Side-chain replacements in a minibinder against a Bacillota nitroreductase domain-containing protein

Target sequence: MNTMEAITSRYACRKFTKTQLTDAETQALIQAANAAPAGMGDYSGLKLTVVQSQENLEAIEAAAAHGMPRMGDHPTYQAPTLMILSAKINEQVPMISHCNVSAAAENIMLAATDMGLASVFIMSVPAVIQDKQELLEKLNIRDGFKPLVIVAVGHAESQMTVEKEKRLAVEIL

Starting binder, 63 residues: SFDPDRSPEDNDRIDLAVTIYGYAMSEAKRLEAEGSEESLERAREIRAAAQRFIDEFFDKLDS

Predicted structure:
């Protein structure tokens, strides 16, 4: 599909089938994340972790549910793939790390939409697992990297259309 | 009282509220690791405020 079709049709999917991504789909999402801009050219402070094994998917959901049980048992919606975006927080400009992972996350979501996949942007799970050292070690999120955003990706149980009109205040000068 | 068919707006609110809670708890842990009397008192205050906030949020959401 063209870029504007992907942008307008992307939606937050919270019901995924169990069907895993193909290797080609996974590599395309990695390429999409890698192509995102990074402020100050700080690419070495960014890390993508792709989680697709049932063991690690369950470990993430269990840790998040333990950290905030009122979210429920499946705070990543049992998506078959989690794209975890981590950063070394830039001490001089901490906000840039969050901007960088968010740009990569949007690229992932648009690329997923282009391939007929669905996705959702999640901040809550990274926030409650970022201090779970045993989990982060298991996921190889080390060396001062902290998880900031998760994009859950998979096939939607059913396609959804979301109207996105008039979300921003717009002024043309 | 958990509702599995939450609206998109409620799910967005939950994601934000839990994000705030998670970062507050992470800051409290950092202050506890510093270990000074001042840092420990601040960590206790942060934990209490975060817990009050998230309990009130979910109580209203579930009501």
């Amino acid at each position: 599909m063209n870029t504007m079709e992907a942008i307008t049709s992307r939606y937050a999917c919270r019901k995924f089938t169990k069907t895993q991504l193909t290797d080609a789909e996974t590599q395309a999402l990695i390429q999409a994340a890698n192509a995102a801009p990074a402020g100050m050219g700080d690419y070495s402070g960014l890390k993508l972790t792709v989680v697709q094994s049932q063991e690690n998917l369950e470990a993430i959901e269990a840790a998040a549910a333990h950290g905030m049980p009122r979210m429920g048992d499946h705070p990543t919606y049992q998506a078959p793939t989690l794209m975890i975006l981590s950063a070394k927080i830039n001490e001089q400009v901490p906000m840039i790390s969050h901007c960088n992972v968010s740009a990569a996350a949007e690229n992932i979501m648009l690329a997923a939409t282009d391939m007929g996949l669905a996705s959702v942007f999640i901040m809550s799970v990274p926030a409650v697992i970022q201090d779970k050292q045993e989990l982060l070690e298991k996921l190889n999120i080390r060396d001062g990297f902290k998880p900031l955003v998760i994009v859950a990706v998979g096939h939607a149980e059913s396609q959804m259309t979301v109207e996105k009109e008039k979300r921003l205040a717009v002024e043309i000068l | 009282s958990f509702d599995p068919d939450r609206s998109p707006e409620d799910n967005d609110r939950i994601d934000l509220a839990v994000t705030i809670y998670g970062y507050a708890m992470s800051e409290a842990k950092r202050l506890e690791a510093e270990g000074s009397e001042e840092s420990l008192e601040r960590a206790r205050e942060i934990r209490a405020a975060a817990q009050r906030f998230i309990d009130e949020f979910f109580d209203k959401l579930d009501s």

The target is a nitroreductase domain-containing protein from Bacillota. In the binder's first helix, Asp15 and Thr19 hydrogen-bond to the target's backbone around Ser124, Val18 and Tyr21 meet target Met68, and Asp12 forms a salt bridge with target Arg14. In the second helix, Ile54 also touches Met68, while Phe58, Asp59 and Asp62 gather around target Arg70.

None of these binders has been made or tested, and all structures and binding effects are computed. Each mutant is compared with the baseline, the best design so far, and its replacements are carried forward only if it improves on that design.

(1) When it comes to aspartate 15 to methionine with valine 18 to phenylalanine, predicted binding gets far worse. In the baseline, Asp15 hydrogen-bonds to the backbone of target Met123 and Ser124, and Val18 sits among target Met68, Met71 and Ser124. The mutant cannot be placed reliably on the target. Lost hydrogen bonds, crowding by the ring, or both may be responsible.

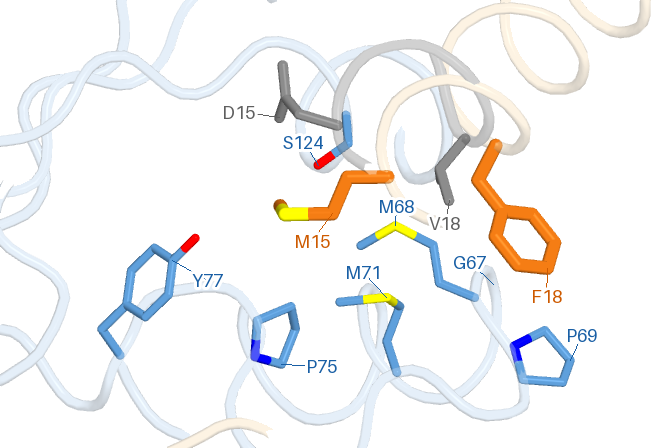
Aspartate 15 to methionine and valine 18 to phenylalanine near target Met68, Met71 and Ser124, with old side chains gray, new ones orange and target residues blue. In every panel, a dashed line is a polar contact in that particular model; some don't hold up in repeat predictions, and the text doesn't count them.

(2) With arginine 6 to proline and glycine 22 to leucine, the binder is predicted to hold the target more loosely. Neither original residue makes much contact, whereas Pro6 in the opening loop reaches target Met160, and Leu22 meets target Met68, Ala127 and Val128. The binder shifts, however, and its Asn11, Thr19 and Lys29 lose contacts, possibly because leucine needs more room than glycine leaves.

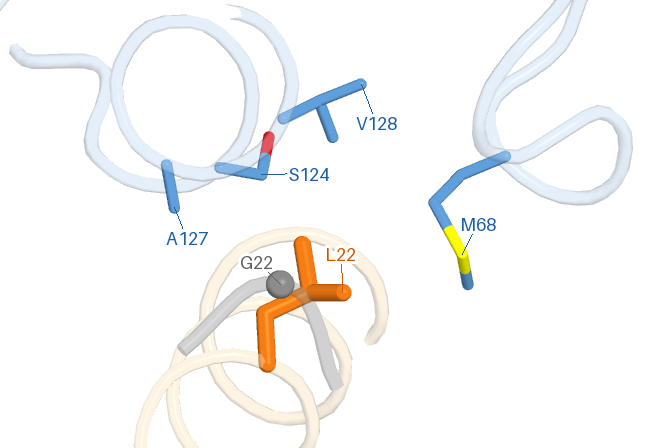
Glycine 22 to leucine, with target Met68, Ser124, Ala127 and Val128.

(3) In the mutant combining tyrosine 23 to methionine and phenylalanine 58 to aspartate, the modelled interaction is greatly weakened. The original rings rest against the target, Tyr23 on His98 and Ala127 and Phe58 on Arg70. Without them no dependable bound arrangement emerges, so the loss cannot be traced to either position.

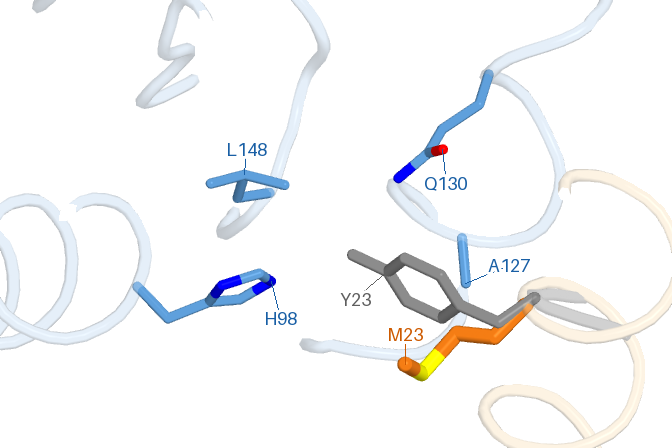
Tyrosine 23 to methionine, with target His98, Ala127 and Gln130.

(4) Threonine 19 to phenylalanine is unfavorable for predicted binding. Threonine touches target Met123 and Ala127 and hydrogen-bonds to the backbone of Ser124, whereas phenylalanine retains only the Met123 contact. The position appears to suit a small side chain bearing a hydroxyl.

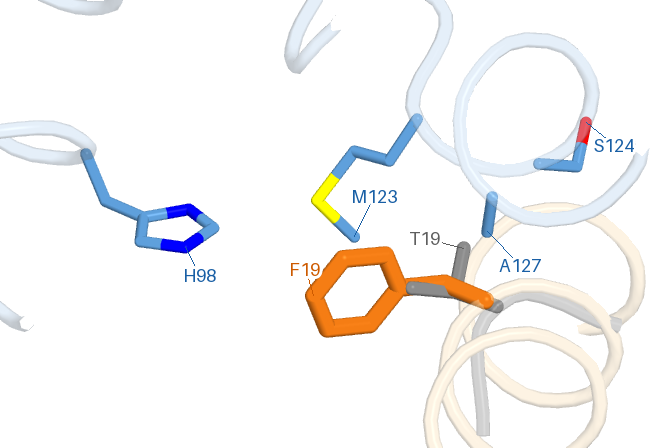
Threonine 19 to phenylalanine, with target Met123, Ser124 and Ala127.

(5) As for phenylalanine 58 to tyrosine, computed binding stays about where it was. The ring still lies against target Arg70 and now also touches Met68. The added hydroxyl seems tolerated without clear benefit, and Phe58 remains.

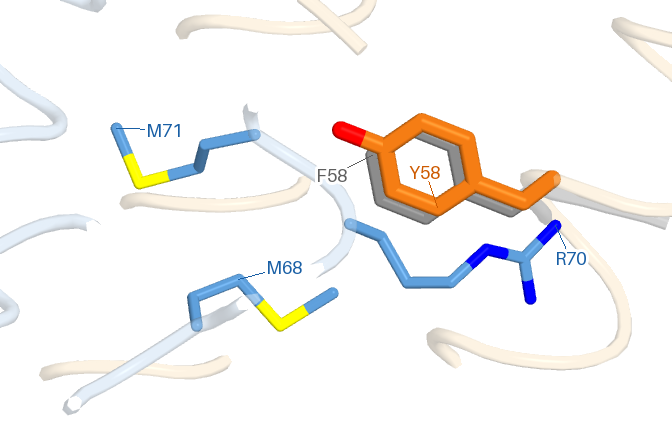
Phenylalanine 58 to tyrosine, with target Met68, Arg70 and Met71.

(6) Given tyrosine 23 to threonine and phenylalanine 58 to glutamate, the binder is expected to bind far more loosely. Thr23 loses target His98 and only grazes Ala127 and Gln130. Glu58 still touches target Arg70, but the salt bridge from binder Asp59 disappears. Another acid beside an arginine thus need not add an ion pair.

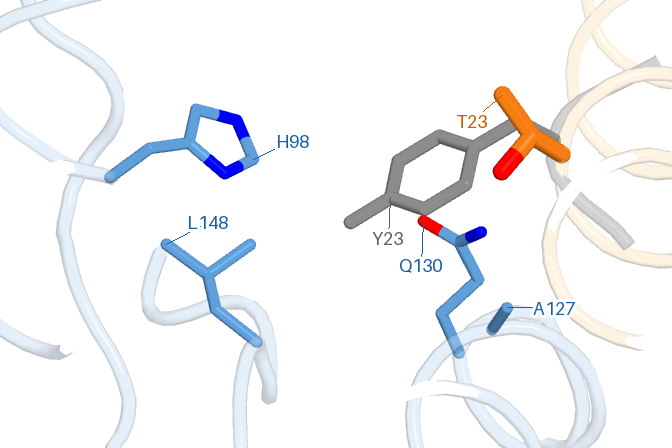
Tyrosine 23 to threonine, with target His98, Ala127 and Gln130.

(7) In the mutant carrying tyrosine 21 to isoleucine and aspartate 59 to glutamine, the predicted interaction is much weaker. Ile21 keeps the contact with target Met68, but neutral Gln59 no longer engages Arg70. Binder Lys29 also comes near the like charge of target Lys132. Electrostatics may explain the loss, although the missing ring could contribute.

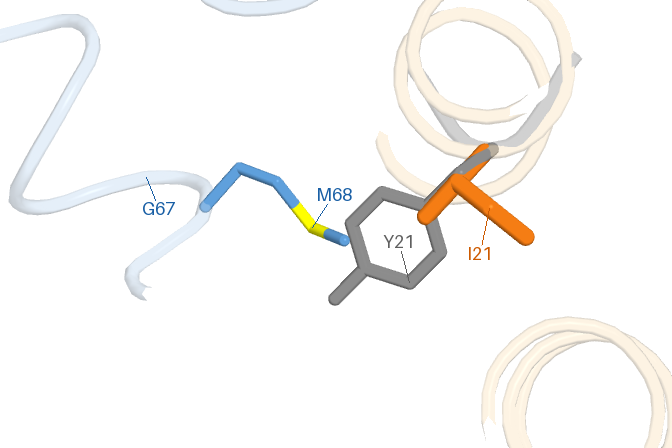
Tyrosine 21 to isoleucine, with target Gly67 and Met68.

(8) Isoleucine 54 to asparagine is computed to be unfavorable for binding. Both side chains touch target Met68, but a polar amide is probably a poorer partner for methionine than a branched hydrocarbon. Binder Tyr23 also loses target His98, and new contacts from binder Ser1, Pro4 and Phe58 do not compensate.

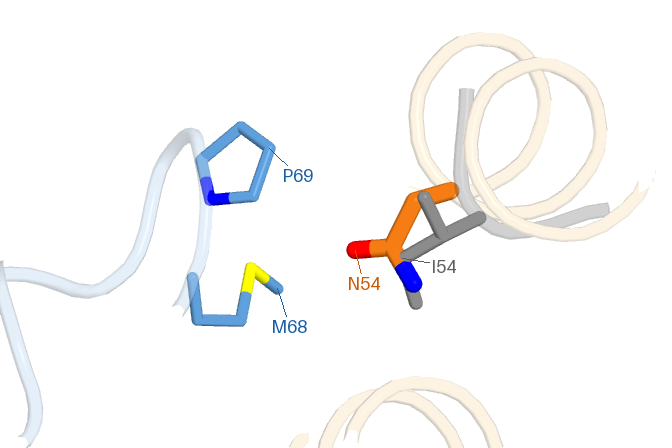
Isoleucine 54 to asparagine, with target Met68 and Pro69.

(9) When it comes to threonine 19 to asparagine with aspartate 55 to glutamine, predicted binding gets far worse. The mutant has no well-defined position on the target. Because Asp55 only brushes target Arg70, whereas Thr19 bonds to the backbone of target Ser124, position 19 is the likelier cause, though it is not isolated here.

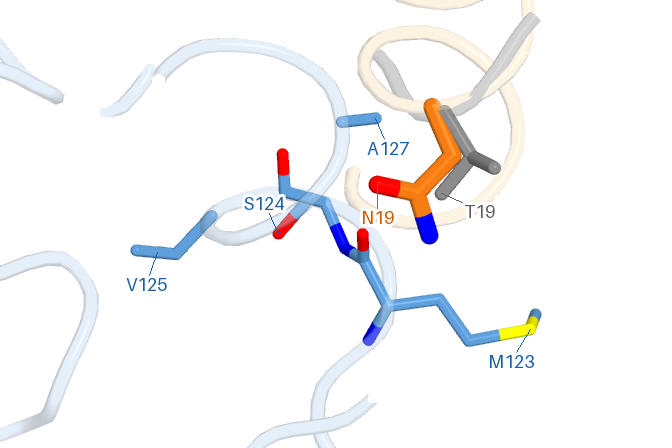
Threonine 19 to asparagine, with the mutant overlaid on the baseline's bound position near target Met123, Ser124 and Ala127.

(10) With isoleucine 54 to glutamine and aspartate 59 to serine, the modelled binder holds the target much more loosely. Gln54 stays against target Met68, but Ser59 gives up the salt bridge to Arg70, and binder Lys29 again approaches target Lys132. A polar group on methionine and a lost ion pair plausibly both count, echoing mutants 7 and 8.

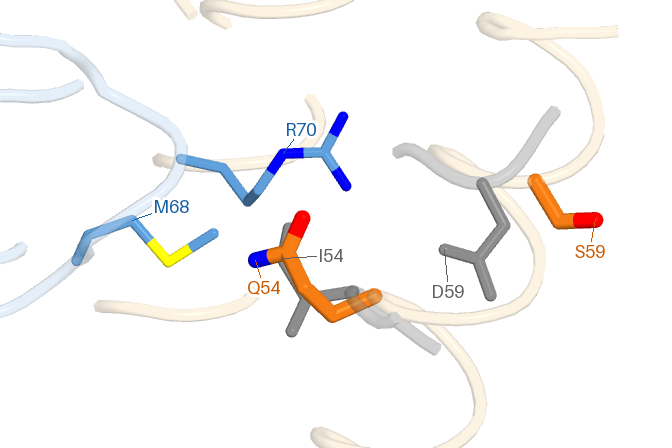
Isoleucine 54 to glutamine and aspartate 59 to serine, with target Met68 and Arg70.

(11) In the mutant with tyrosine 23 to leucine and phenylalanine 58 to glutamine, the computed interaction is greatly weakened. Leu23 keeps target Ala127 but not His98, and Gln58 remains against Arg70. Mutants 3 and 6 likewise make position 58 polar, which suggests that it needs a nonpolar surface, although each also alters position 23.

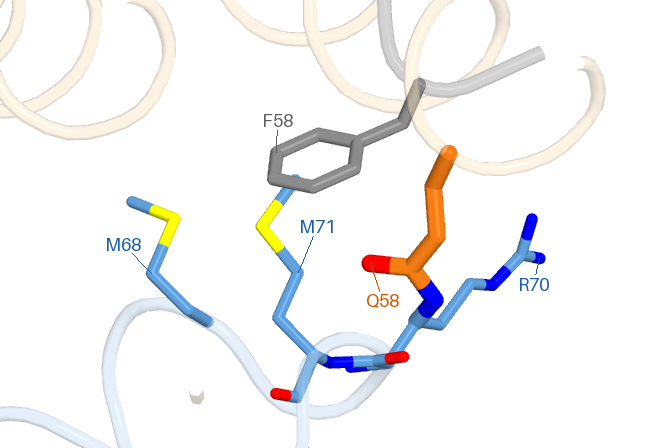
Phenylalanine 58 to glutamine, with target Met68, Arg70 and Met71.

(12) Asparagine 11 to leucine with tyrosine 23 to asparagine is favorable for predicted binding, and both enter the baseline. Leu11 touches target Arg14 as asparagine does, perhaps better matching the arginine's aliphatic stem. Asn23 exchanges the ring's contacts with target His98 and Ala127 for a hydrogen bond to Gln130, to which binder Ser26 now also bonds. Neither replacement can be credited alone.

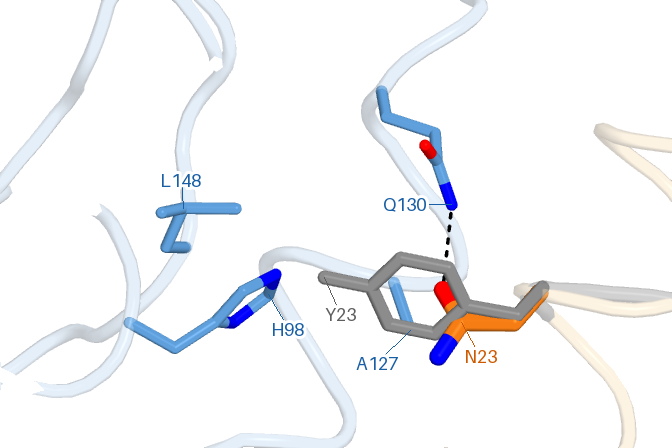
Tyrosine 23 to asparagine, with target His98, Ala127 and Gln130.

(13) As for tyrosine 21 to tryptophan with phenylalanine 58 to leucine, modelled binding stays about level, and neither is kept. The larger Trp21 reaches target Gly67 and Val128 as well as Met68. Leu58 retains target Arg70 but loses the Met68 contact that Phe58 makes in the current baseline. A gain and a loss may be cancelling.

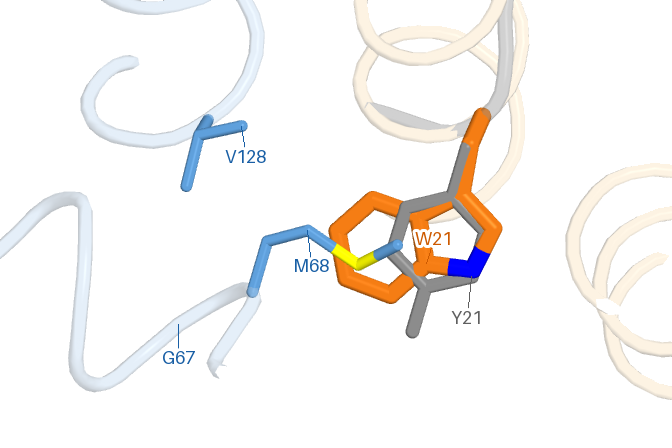
Tyrosine 21 to tryptophan, with target Gly67, Met68 and Val128.

(14) With arginine 13 to lysine, the binder is predicted to bind more tightly, and this mutant becomes the baseline. Neither side chain at this first-helix position makes lasting contact with the target, and binder Ser1 loses a hydrogen bond to target Asp73. The contacts do not explain the gain.

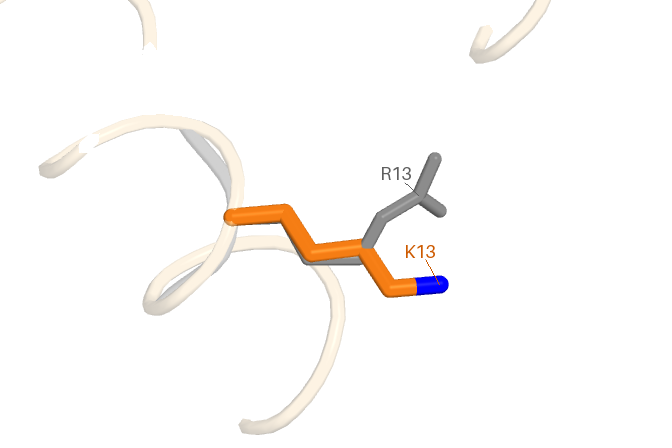
Arginine 13 to lysine, with no target residue near enough to be drawn.

(15) In the mutant reverting leucine 11 to asparagine and asparagine 23 to tyrosine, the predicted interaction is much weaker. Asn11 still touches target Arg14, and Tyr23 returns to target Ala127, but the hydrogen bonds from binder positions 23 and 26 to target Gln130 vanish. This supports the pair adopted in mutant 12, again without separating its members.

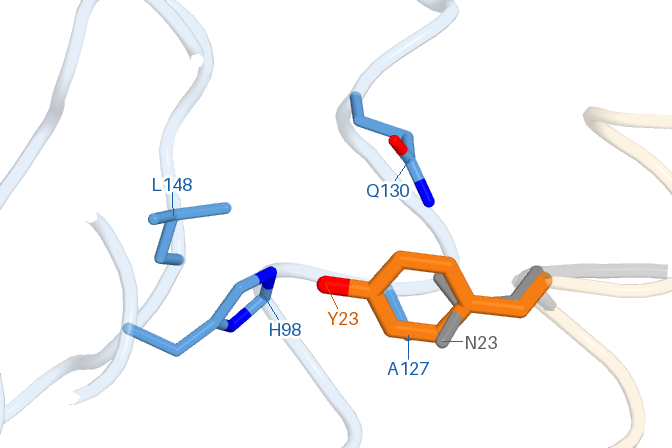
Asparagine 23 to tyrosine, with target His98, Ala127 and Gln130.

(16) Threonine 19 to valine is unfavorable for computed binding. Valine has nearly the same shape and keeps the contacts with target Met123 and Ala127, but its methyl cannot replace the hydroxyl's bond to the Ser124 backbone. Binder Ser26 also loses its bond to target Gln130. With mutant 4, this suggests that the hydroxyl matters beyond size alone.

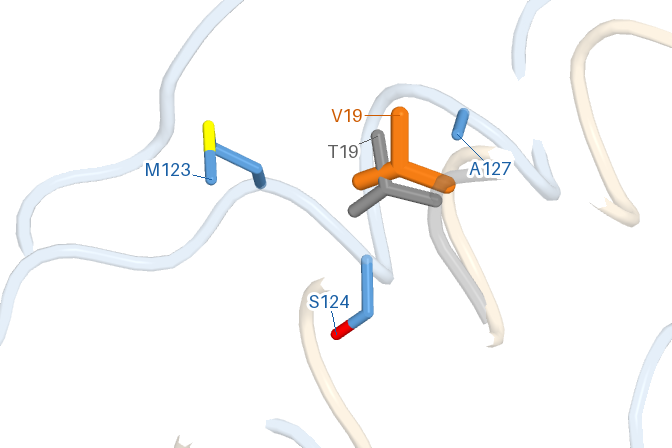
Threonine 19 to valine, with target Met123, Ser124 and Ala127.

(17) When it comes to aspartate 15 to glutamine with aspartate 59 to glycine, predicted binding gets far worse. Gln15 keeps the hydrogen bond to the backbone of target Met123 but loses those to Ser124, where a short carboxylate probably fits better. Gly59 forfeits the salt bridge to target Arg70 and may also loosen its helix.

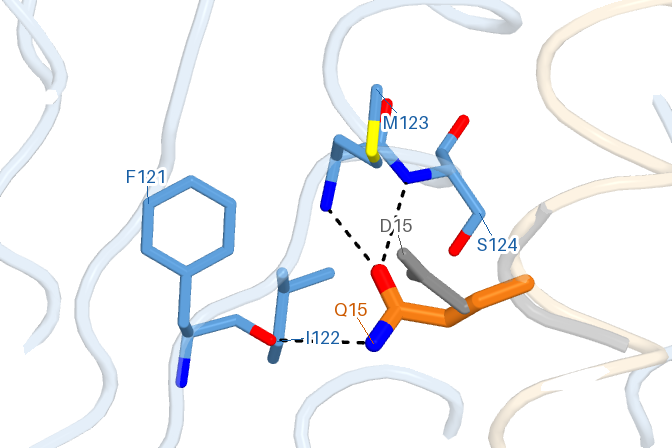
Aspartate 15 to glutamine, with target Ile122, Met123 and Ser124.

(18) Given phenylalanine 2 to leucine and asparagine 23 to aspartate, the binder is expected to bind much like the baseline, which is retained. Phe2 lies along target Pro69, Arg70, Gly72 and Asp73, whereas Leu2 settles against Met71, Pro75 and Tyr77. Asp23 preserves the hydrogen bond to target Gln130. The loop seems adaptable, and position 23 appears to accept either short polar group.

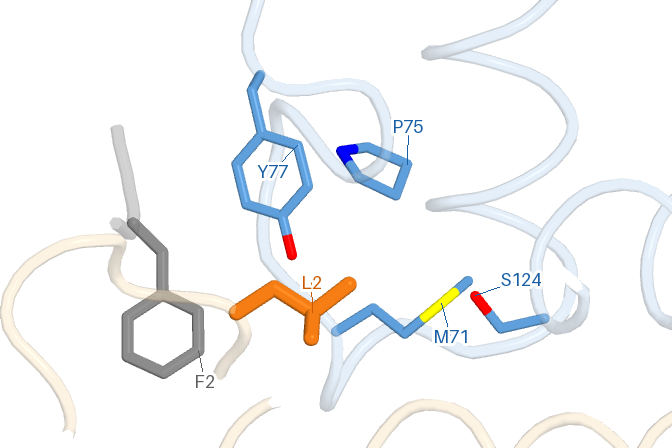
Phenylalanine 2 to leucine, with the old binder overlaid on the new arrangement near target Met71, Pro75 and Tyr77.

(19) In the mutant combining isoleucine 14 to alanine and tyrosine 21 to tryptophan, the modelled interaction is strengthened, and both replacements are kept. Binder Ile14 only skims target Met71, and Ala14 has no persistent contact. Trp21 again extends from target Met68 to Gly67 and Val128, this time with binder Phe58 intact. Binder Phe2 also engages target Met71. The broader ring, room freed by alanine, or both may account for the gain.

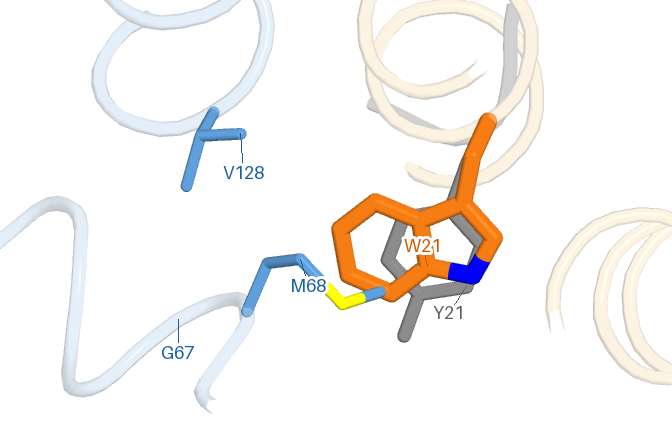
Tyrosine 21 to tryptophan, beside target Gly67, Met68 and Val128.

Mutant 19 is the best design overall. It carries Leu11, Lys13, Ala14, Trp21 and Asn23, has a confidently modelled interface, and is predicted to bind far better than the starting binder.

Final sequence: SFDPDRSPEDLDKADLAVTIWGNAMSEAKRLEAEGSEESLERAREIRAAAQRFIDEFFDKLDS

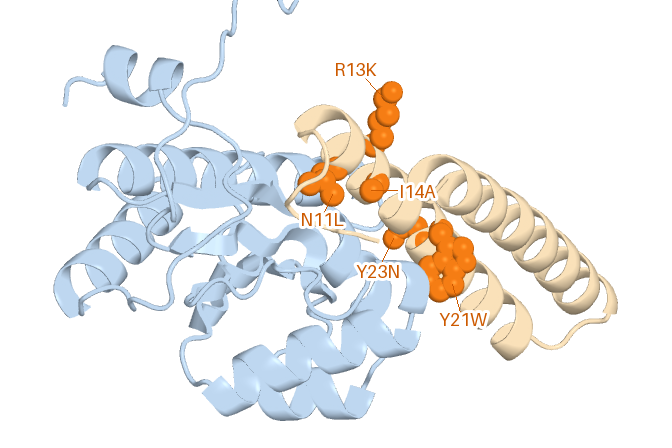
The whole final complex, with the target pale blue, the binder pale orange and side chains that differ from the start as orange spheres.

The predictions favor a binder with short polar side chains at the centre of the site: aspartate at 15 and threonine at 19, hydrogen-bonded to the target's Met123–Ser124 segment. Around target Met68 they favor nonpolar surface, supplied by Val18, Trp21, Ile54 and a phenylalanine or tyrosine at 58. Acids meet the target's basic residues, with Asp59 and Asp62 at Arg70, Asp12 at Arg14 and Asp5 at Lys15, although of these only Asp59 is varied here, and never alone. Leu11 against target Arg14 is favored together with a short hydrogen-bonding residue at 23, which joins Ser26 at target Gln130. Lysine is preferred to arginine at 13, for no evident reason.

The same predictions argue against removing the hydroxyl at binder position 19 or placing a polar amide at 54. Less directly, since the evidence comes from paired replacements, they also disfavor bulky residues at 18 and 22, acids or amides at 58, and loss of the carboxylate at 15 or 59.